# Side-chain substitutions in a minibinder against UPF0102 protein KDK70_00660

Target, UPF0102 protein KDK70_00660 from unclassified Myxococcales: MERIVAEHLAAHGLEIVARNYASAGAEVDLVARASAVAGAPTYVFIEVRSRSSAEHGDPAETVDRRKQRRIIRAATAWLVEHDLWERVEIRFDVVTVTGDEPPRWIPGAFEA

Starting minibinder, 71 residues: QSESDEENEERIRRYMRRIQFLENMLEEVREEMEEAPEMGGDDVDEMEDEIEDLEIMIAILKKRLKRLKAQ

Folding the sequences together gives this model.
Amino acid sequence: MERIVAEHLAAHGLEIVARNYASAGAEVDLVARASAVAGAPTYVFIEVRSRSSAEHGDPAETVDRRKQRRIIRAATAWLVEHDLWERVEIRFDVVTVTGDEPPRWIPGAFEA
Amino acid sequence: QSESDEENEERIRRYMRRIQFLENMLEEVREEMEEAPEMGGDDVDEMEDEIEDLEIMIAILKKRLKRLKAQ
Repeated sequence: MERIVAEHLAAHGLEIVARNYASAGAEVDLVARASAVAGAPTYVFIEVRSRSSAEHGDPAETVDRRKQRRIIRAATAWLVEHDLWERVEIRFDVVTVTGDEPPRWIPGAFEA
Repeated sequence: QSESDEENEERIRRYMRRIQFLENMLEEVREEMEEAPEMGGDDVDEMEDEIEDLEIMIAILKKRLKRLKAQ
């Protein structure tokens, strides 16, 4: 599933730079880079979610704050490890895969 | 030399902002625990682990900041 999402994001111009990164008691599914024509790249931290056919498929209920905090911790560790923290723009995306439907990509799904 | 001093001061400010960010997150977790005192044991354990992880990250950054300021 993450492989399908990675291919989808790559087809839309994101370069996947890390998969299943884990540090600081936390993890992030994908790390990608969105190149800017005239500026510093944006690093995107992606949470991949899978649902079979949820009765509560409301986009507003996709990632709770505890999970957001875990993703943010992993992103912080990744940025520090690569000497990028506060040197680049960052964004947090969610991609939801529901059954056989195309991936639903929500750019900027939450903020740190 | 003033360009190098500016870069060092900016680096110090970045460490300070990152530490403050994590401390705010730590306070968020602690307040969540206090506001929901009847949480199940698994939820409490998860939040305690989260606090520990944040405290470790903060301690590491504070140690690095202290060394940076001592230069």

The site centered on a target helix bearing the basic residues R65, R66, R69 and R73 and the uncharged I72, T76, A77 and V80. It was flanked by two target loops, S23–A26 and D83–R87. The binder engaged this surface through two helices, with acidic side chains facing the arginines. All structures and effects on binding were computed, and none was tested experimentally.

Each candidate was built on the best design so far and compared with it. Below, residues belong to the binder unless assigned to the target.

## The arginine-rich face

The first candidate combined F21Y, E28S, M47F and E50L, and the prediction was reduced binding. F21 had rested against target I72 and A112, and M47 against target R66. E28 had formed salt bridges with target R65 and R69, and E50 with target R69 and R73. The candidate could not be placed reliably, so lost charge pairing was only a plausible explanation.

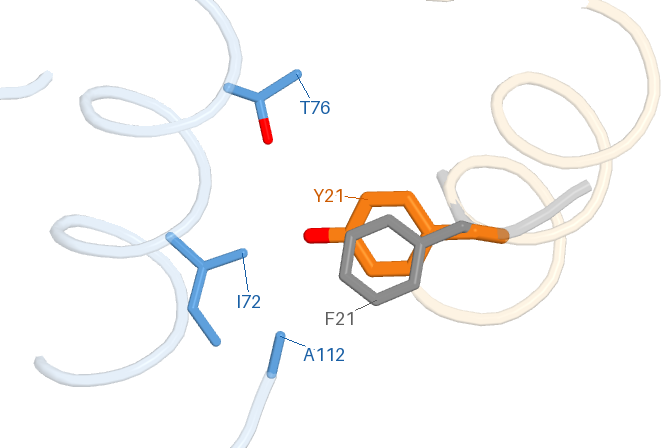
F21Y is shown near target I72, T76 and A112, with the variant laid onto the earlier pose (old side chain gray, new orange, target residues blue). Here and below, any dashes link polar atoms that lie close in one sampled model; the text goes by what most predictions agree on, which may be fewer bonds.

R14N, E32M, E50D and D53E were flagged for a predicted loss of affinity. R14 had touched target E86, while E32, E50 and D53 had paired with target arginines. No dependable pose emerged. Although E50D and D53E preserved charge, they changed the reach of the carboxylates, which may have mattered.

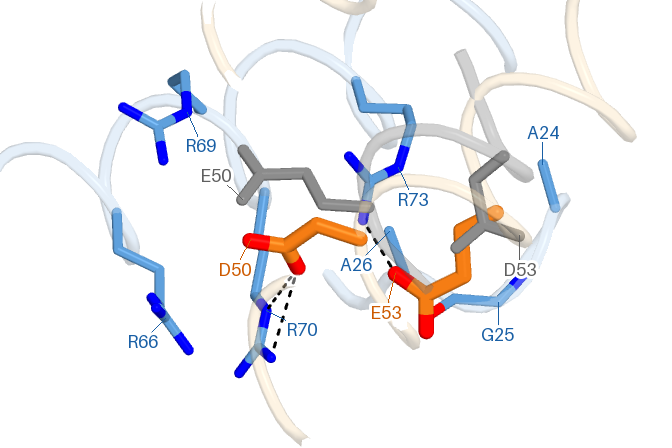
E50D and D53E are shown with target A24, G25, A26, R66, R69, R70 and R73.

Carrying E28P, E46W and L54Y, the binder was expected to bind about as well as the starting design. The salt bridges of E28 and E46 disappeared, as did the contact of position 54 with target R73. The binder shifted, perhaps because proline disturbs helices, bringing Y15 against target V80 and D49 against target R66. These contacts may have offset the losses. The starting design was retained.

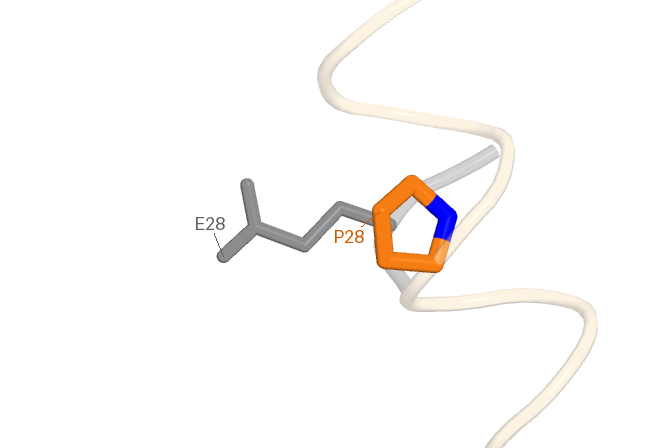
E28P is shown with the old binder laid onto the new pose and no target residue close enough to draw.

M47Y, placed alone in helix 2, produced a large favorable shift in predicted binding and was carried forward. Like methionine, tyrosine lay against target R66. Elsewhere, R18 gained a hydrogen bond to target T76, and E28 lost its close packing with target R65. An aromatic ring can stack with arginine's guanidinium group, a possible reason for a gain that the contacts alone did not explain.

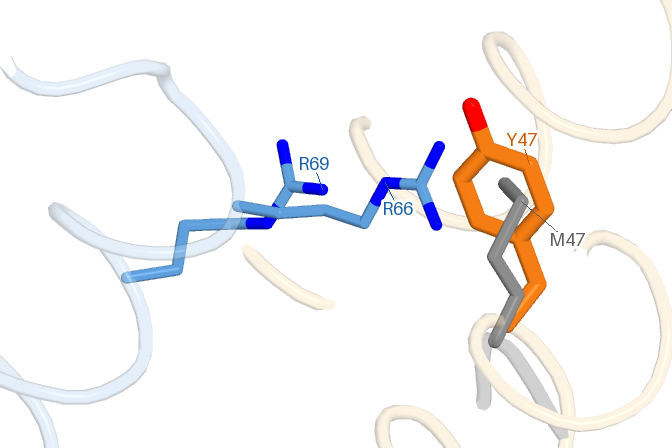
M47Y is shown beside target R66 and R69.

## Along the target helix

The predicted effect of E28T, M57I and L61F was, in brief, far worse binding. E28 had paired with target R65 and R69, M57 had covered target R73 and T76, and L61 had met target V80. With no trustworthy pose, the loss of charge could not be separated from the effects of β-branched residues in the helices or a bulkier side chain at 61.

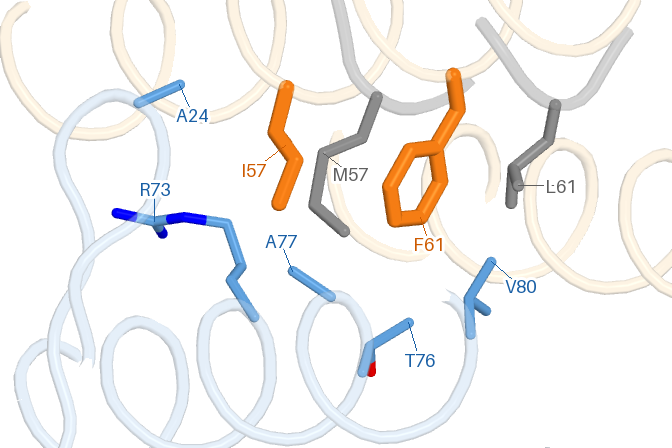
M57I and L61F are shown with target A24, R73, T76, A77 and V80.

Compared with the best design so far, the candidate carrying N8H, Q20R, E32L and E46D showed a large loss of computed affinity. N8 and Q20 had made no lasting target contact, whereas E32 and E46 had formed salt bridges with target R69 and R66, respectively. Removing one carboxylate and shortening the other side chain may have weakened this pairing, but the new pose was uncertain.

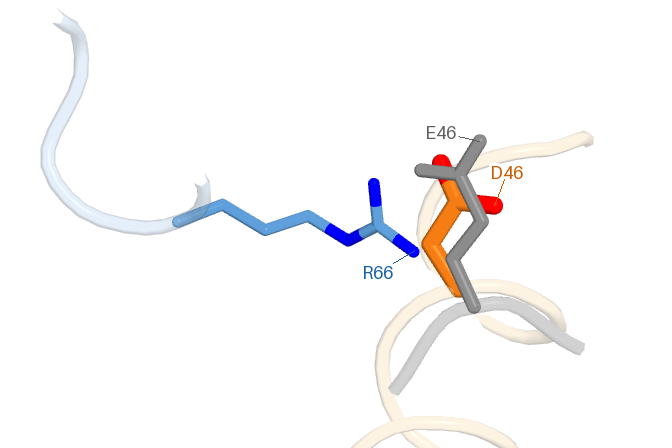
E46D is shown beside target R66.

Y15H, I56A and M57L were examined next, and the prediction was greatly enhanced binding. Unlike Y15, H15 contacted target W85 and E86. L57 kept methionine's contacts with target R73 and T76 and added target A24 and A77, while position 56 stayed off the interface. R11 replaced R17 in a salt bridge with target E86. Better packing at 15 or 57 could have accounted for the gain, and all three substitutions were kept.

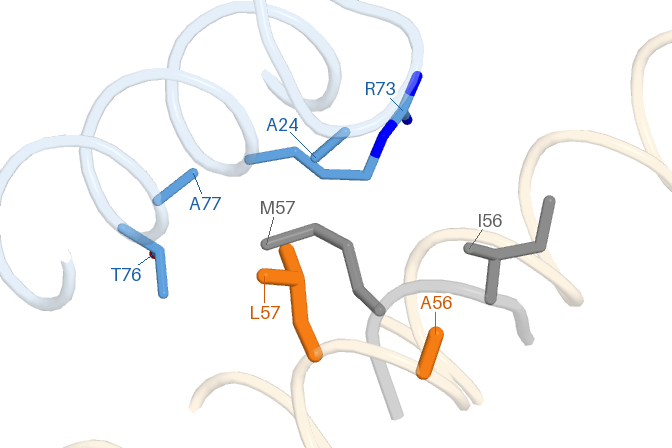
M57L and I56A are shown with target A24, R73, T76 and A77.

## The flanking loops and the helix between them

R18A, L54V, L57D and R64F were flagged for a predicted affinity gain and were carried forward. In a shifted pose, D57 formed hydrogen bonds with target S23 and the backbone of target A24 and G25, plus a salt bridge with target R73. A carboxylate suits such a site because it can accept hydrogen bonds from the loop while pairing with the arginine.

A18 still touched target W85 but lacked arginine's hydrogen bonds to the target backbone, and V54 stayed against target R73. R64F removed salt bridges with target D83 and E86, while R11 and R14 now paired with target D83. No single substitution could be credited.

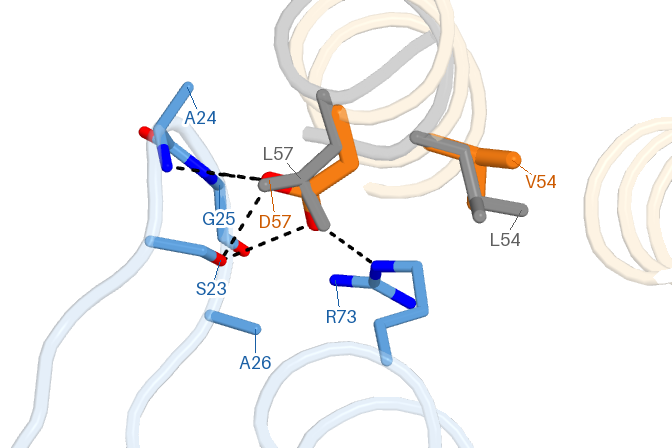
L57D and L54V are shown with target S23, A24, G25, A26 and R73, with the old binder laid onto the new pose.

Carrying R11Q, M25K and E28R, the binder was predicted to bind far worse than the best design so far. R11 had paired with target D83, M25 had nestled among target R69, I72 and R73, and E28 had paired with target R65 and R69. No reliable pose was found, but positive charges at 25 and 28 would probably be repelled by these arginines.

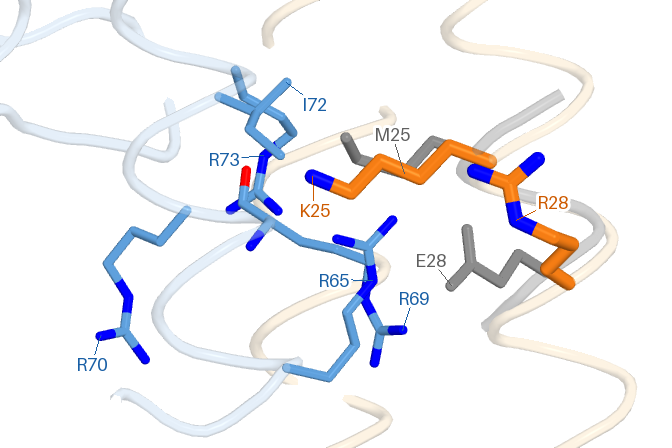
M25K and E28R are shown with target R65, R69, R70, I72 and R73, with the variant laid onto the earlier pose.

A18S, E50G and D57N, when placed in the best design so far, shifted modeled binding sharply for the worse. The candidate's position on the target was unresolved. Glycine removed the side chain that had paired with target R66 and R69 and may have loosened helix 2. Asparagine removed the charge facing target R73, and serine added polarity where alanine had met target W85.

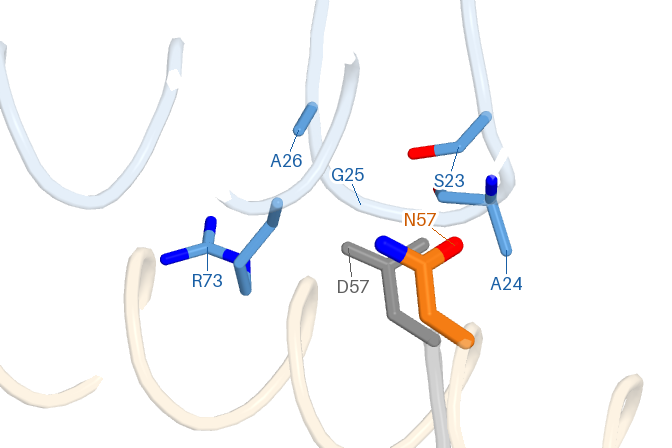
D57N is shown with target S23, A24, G25, A26 and R73, with the variant laid onto the earlier pose.

In a word, the predicted effect of F21L, E32L and V54I was neutral. L21 kept contact with target W85 but not target I72, L32 only grazed its former salt-bridge partner, target R69, and I54 remained against target R73. New contacts from R14 to target E86 and the backbone of target W85 may have compensated. The substitutions were not retained.

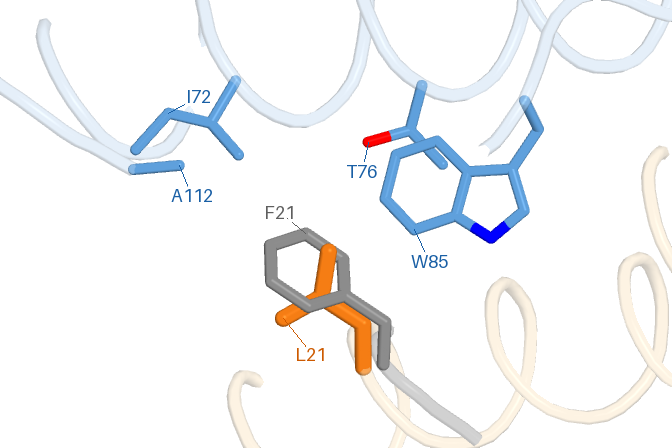
F21L is shown with target I72, T76, W85 and A112.

Relative to the best design so far, the candidate with R11L, A18R, L22V and D57F showed a large loss of predicted affinity. F57 lay against target A24, T76 and A77 but could not reproduce aspartate's polar interactions. L11 lost target D83, and the shorter V22 no longer reached target R73 or T76. These losses apparently outweighed the contacts of R18 with target V80 and W85.

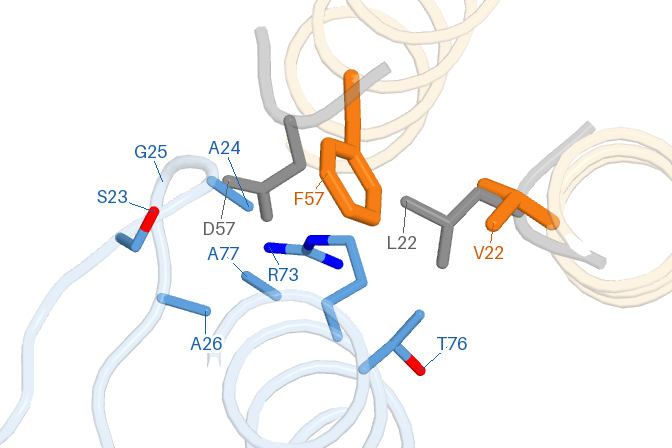
D57F and L22V are shown with target S23, A24, G25, A26, R73, T76 and A77.

## The edges of the interface

V29Y was examined alone, and the prediction was reduced binding. Both side chains touched target R69, but with tyrosine present, E50 lost its salt bridge to that arginine and paired with target R70 and R73. Y47 also lost contact with target R66. The larger ring seemed to disturb its neighbors, suggesting that an aromatic residue beside an arginine is not sufficient for a gain.

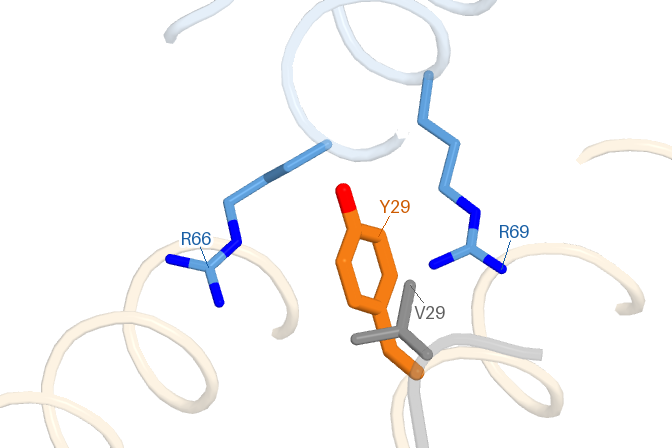
V29Y is shown beside target R66 and R69.

G41S, V44A and D57Q registered as making little difference to predicted affinity and were not kept. Position 41, in the binder's loop, and position 44 stayed clear of the target. Q57 retained a hydrogen bond to target S23 but lost those to the loop backbone and the salt bridge with target R73. A negative charge at 57 therefore appeared dispensable.

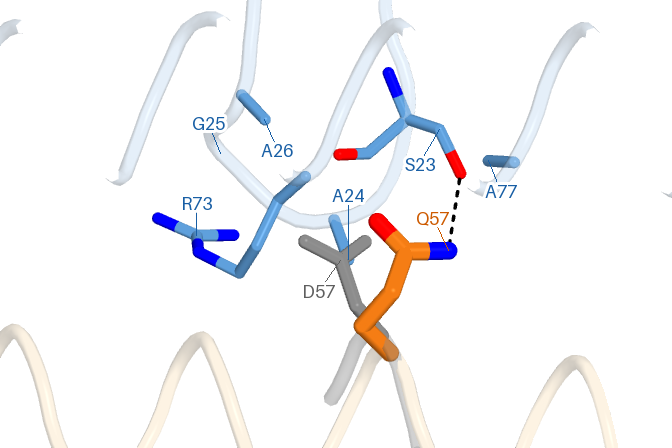
D57Q is shown with target S23, A24, G25, A26, R73 and A77.

Carrying only R11Q, the binder was expected to bind like the best design so far, which remained unchanged. Glutamine still touched target D83, without the salt bridge. This tolerance suggested that M25K, E28R or both had driven the earlier loss in the candidate that included R11Q.

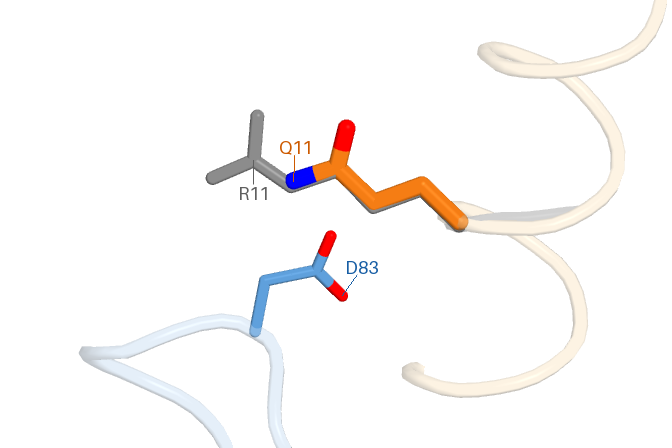
R11Q is shown beside target D83.

## The central contact surface

E28Q, E50M, V54T and L61A, introduced into the best design so far, caused a large unfavorable shift in computed binding. Q28 only brushed target R65 and R69, and M50 touched target R66 without charge pairing. A61 fell short of target V80. A new hydrogen bond from T54 to target R73 apparently did not make up for the lost salt bridges and packing.

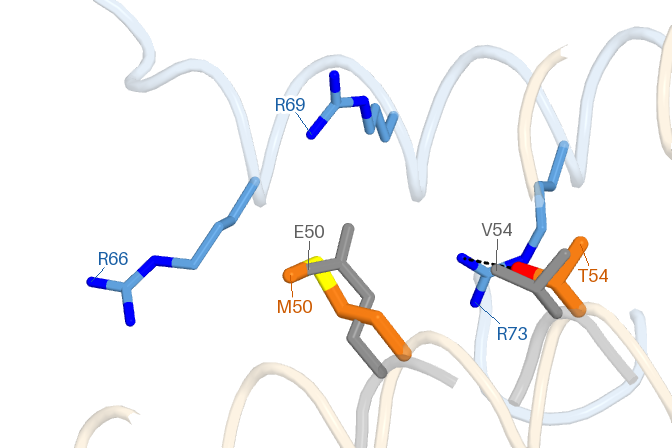
E50M and V54T are shown with target R66, R69 and R73.

The prediction for E7K, L22I, M25I and E27A could be summed up as neutral, and they were not adopted. Positions 7 and 27 remained outside the interface. I22 preserved leucine's contacts with target R73 and T76, whereas I25 kept target R69 but lost target I72 and R73. F64 newly met target V80, possibly balancing that loss.

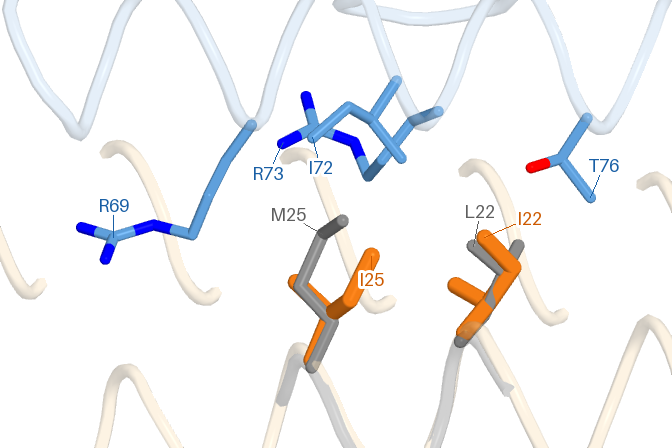
M25I and L22I are shown with target R69, I72, R73 and T76.

Compared with the best design so far, the binder carrying A18Y showed a loss of predicted affinity. Tyrosine kept alanine's contact with target W85, reached target V80, and formed hydrogen bonds with target T76 and the backbone of target A77. However, R11, R14 and L22 lost packing against target D83, W85 and T76, respectively. The ring may have gained its contacts at its neighbors' expense.

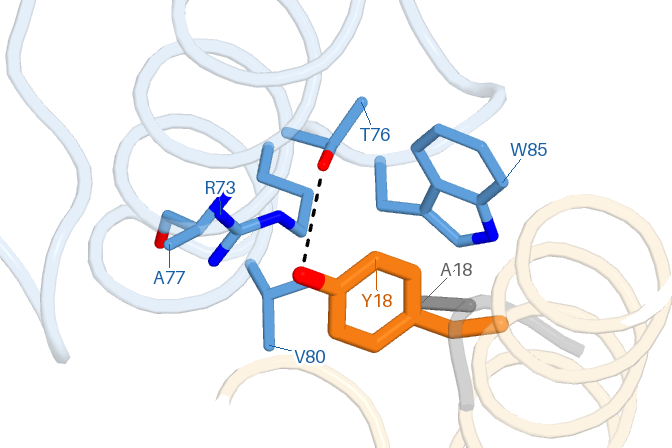
A18Y is shown with target R73, T76, A77, V80 and W85.

## The interface as a whole

The best design overall came from the candidate that introduced R18A, L54V, L57D and R64F: QSESDEENEERIRRHMRAIQFLENMLEEVREEMEEAPEMGGDDVDEYEDEIEDVEADIAILKKFLKRLKAQ

It differed from the start by Y15H, R18A, M47Y, L54V, I56A, M57D and R64F. Its predicted binding was far better, and its interface was modeled with confidence.

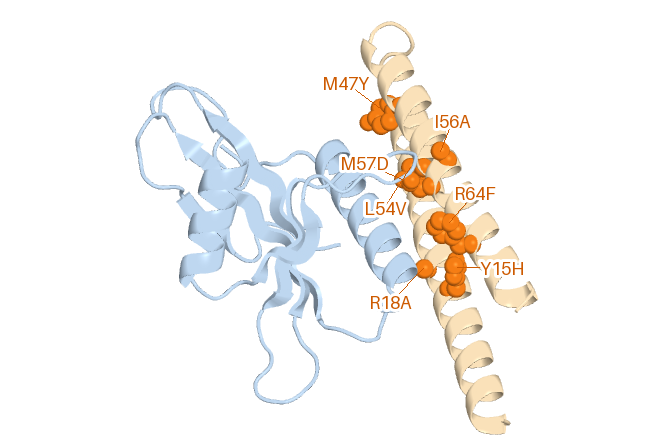
The final complex is shown with the target in pale blue, the binder in pale orange and side chains that differ from the start as orange spheres.

The predictions favored an acidic surface opposite target R65, R66 and R69, supplied by E28, E32, E46 and E50. Every candidate altering E50 fared worse, although none altered it alone. E32, and in an earlier pose E28 and E46, could be replaced without net loss. Tyrosine at 47, against target R66, gave the only gain traceable to a single substitution.

The favored design also placed nonpolar side chains at 21, 22, 25, 54 and 61 along the target helix, with conservative exchanges tolerated at the first four, and histidine at 15 against target V80. At 57, leucine served in an earlier pose, while the final pose favored aspartate or glutamine hydrogen-bonded to the target S23–G25 loop. Small residues were preferred to tyrosine at 18 and 29, and the charge at 11 was optional. On the less direct evidence of combined substitutions, the predictions argued against positive charges at 25 and 28, phenylalanine at 57, and removing the carboxylates at 28 and 50 together.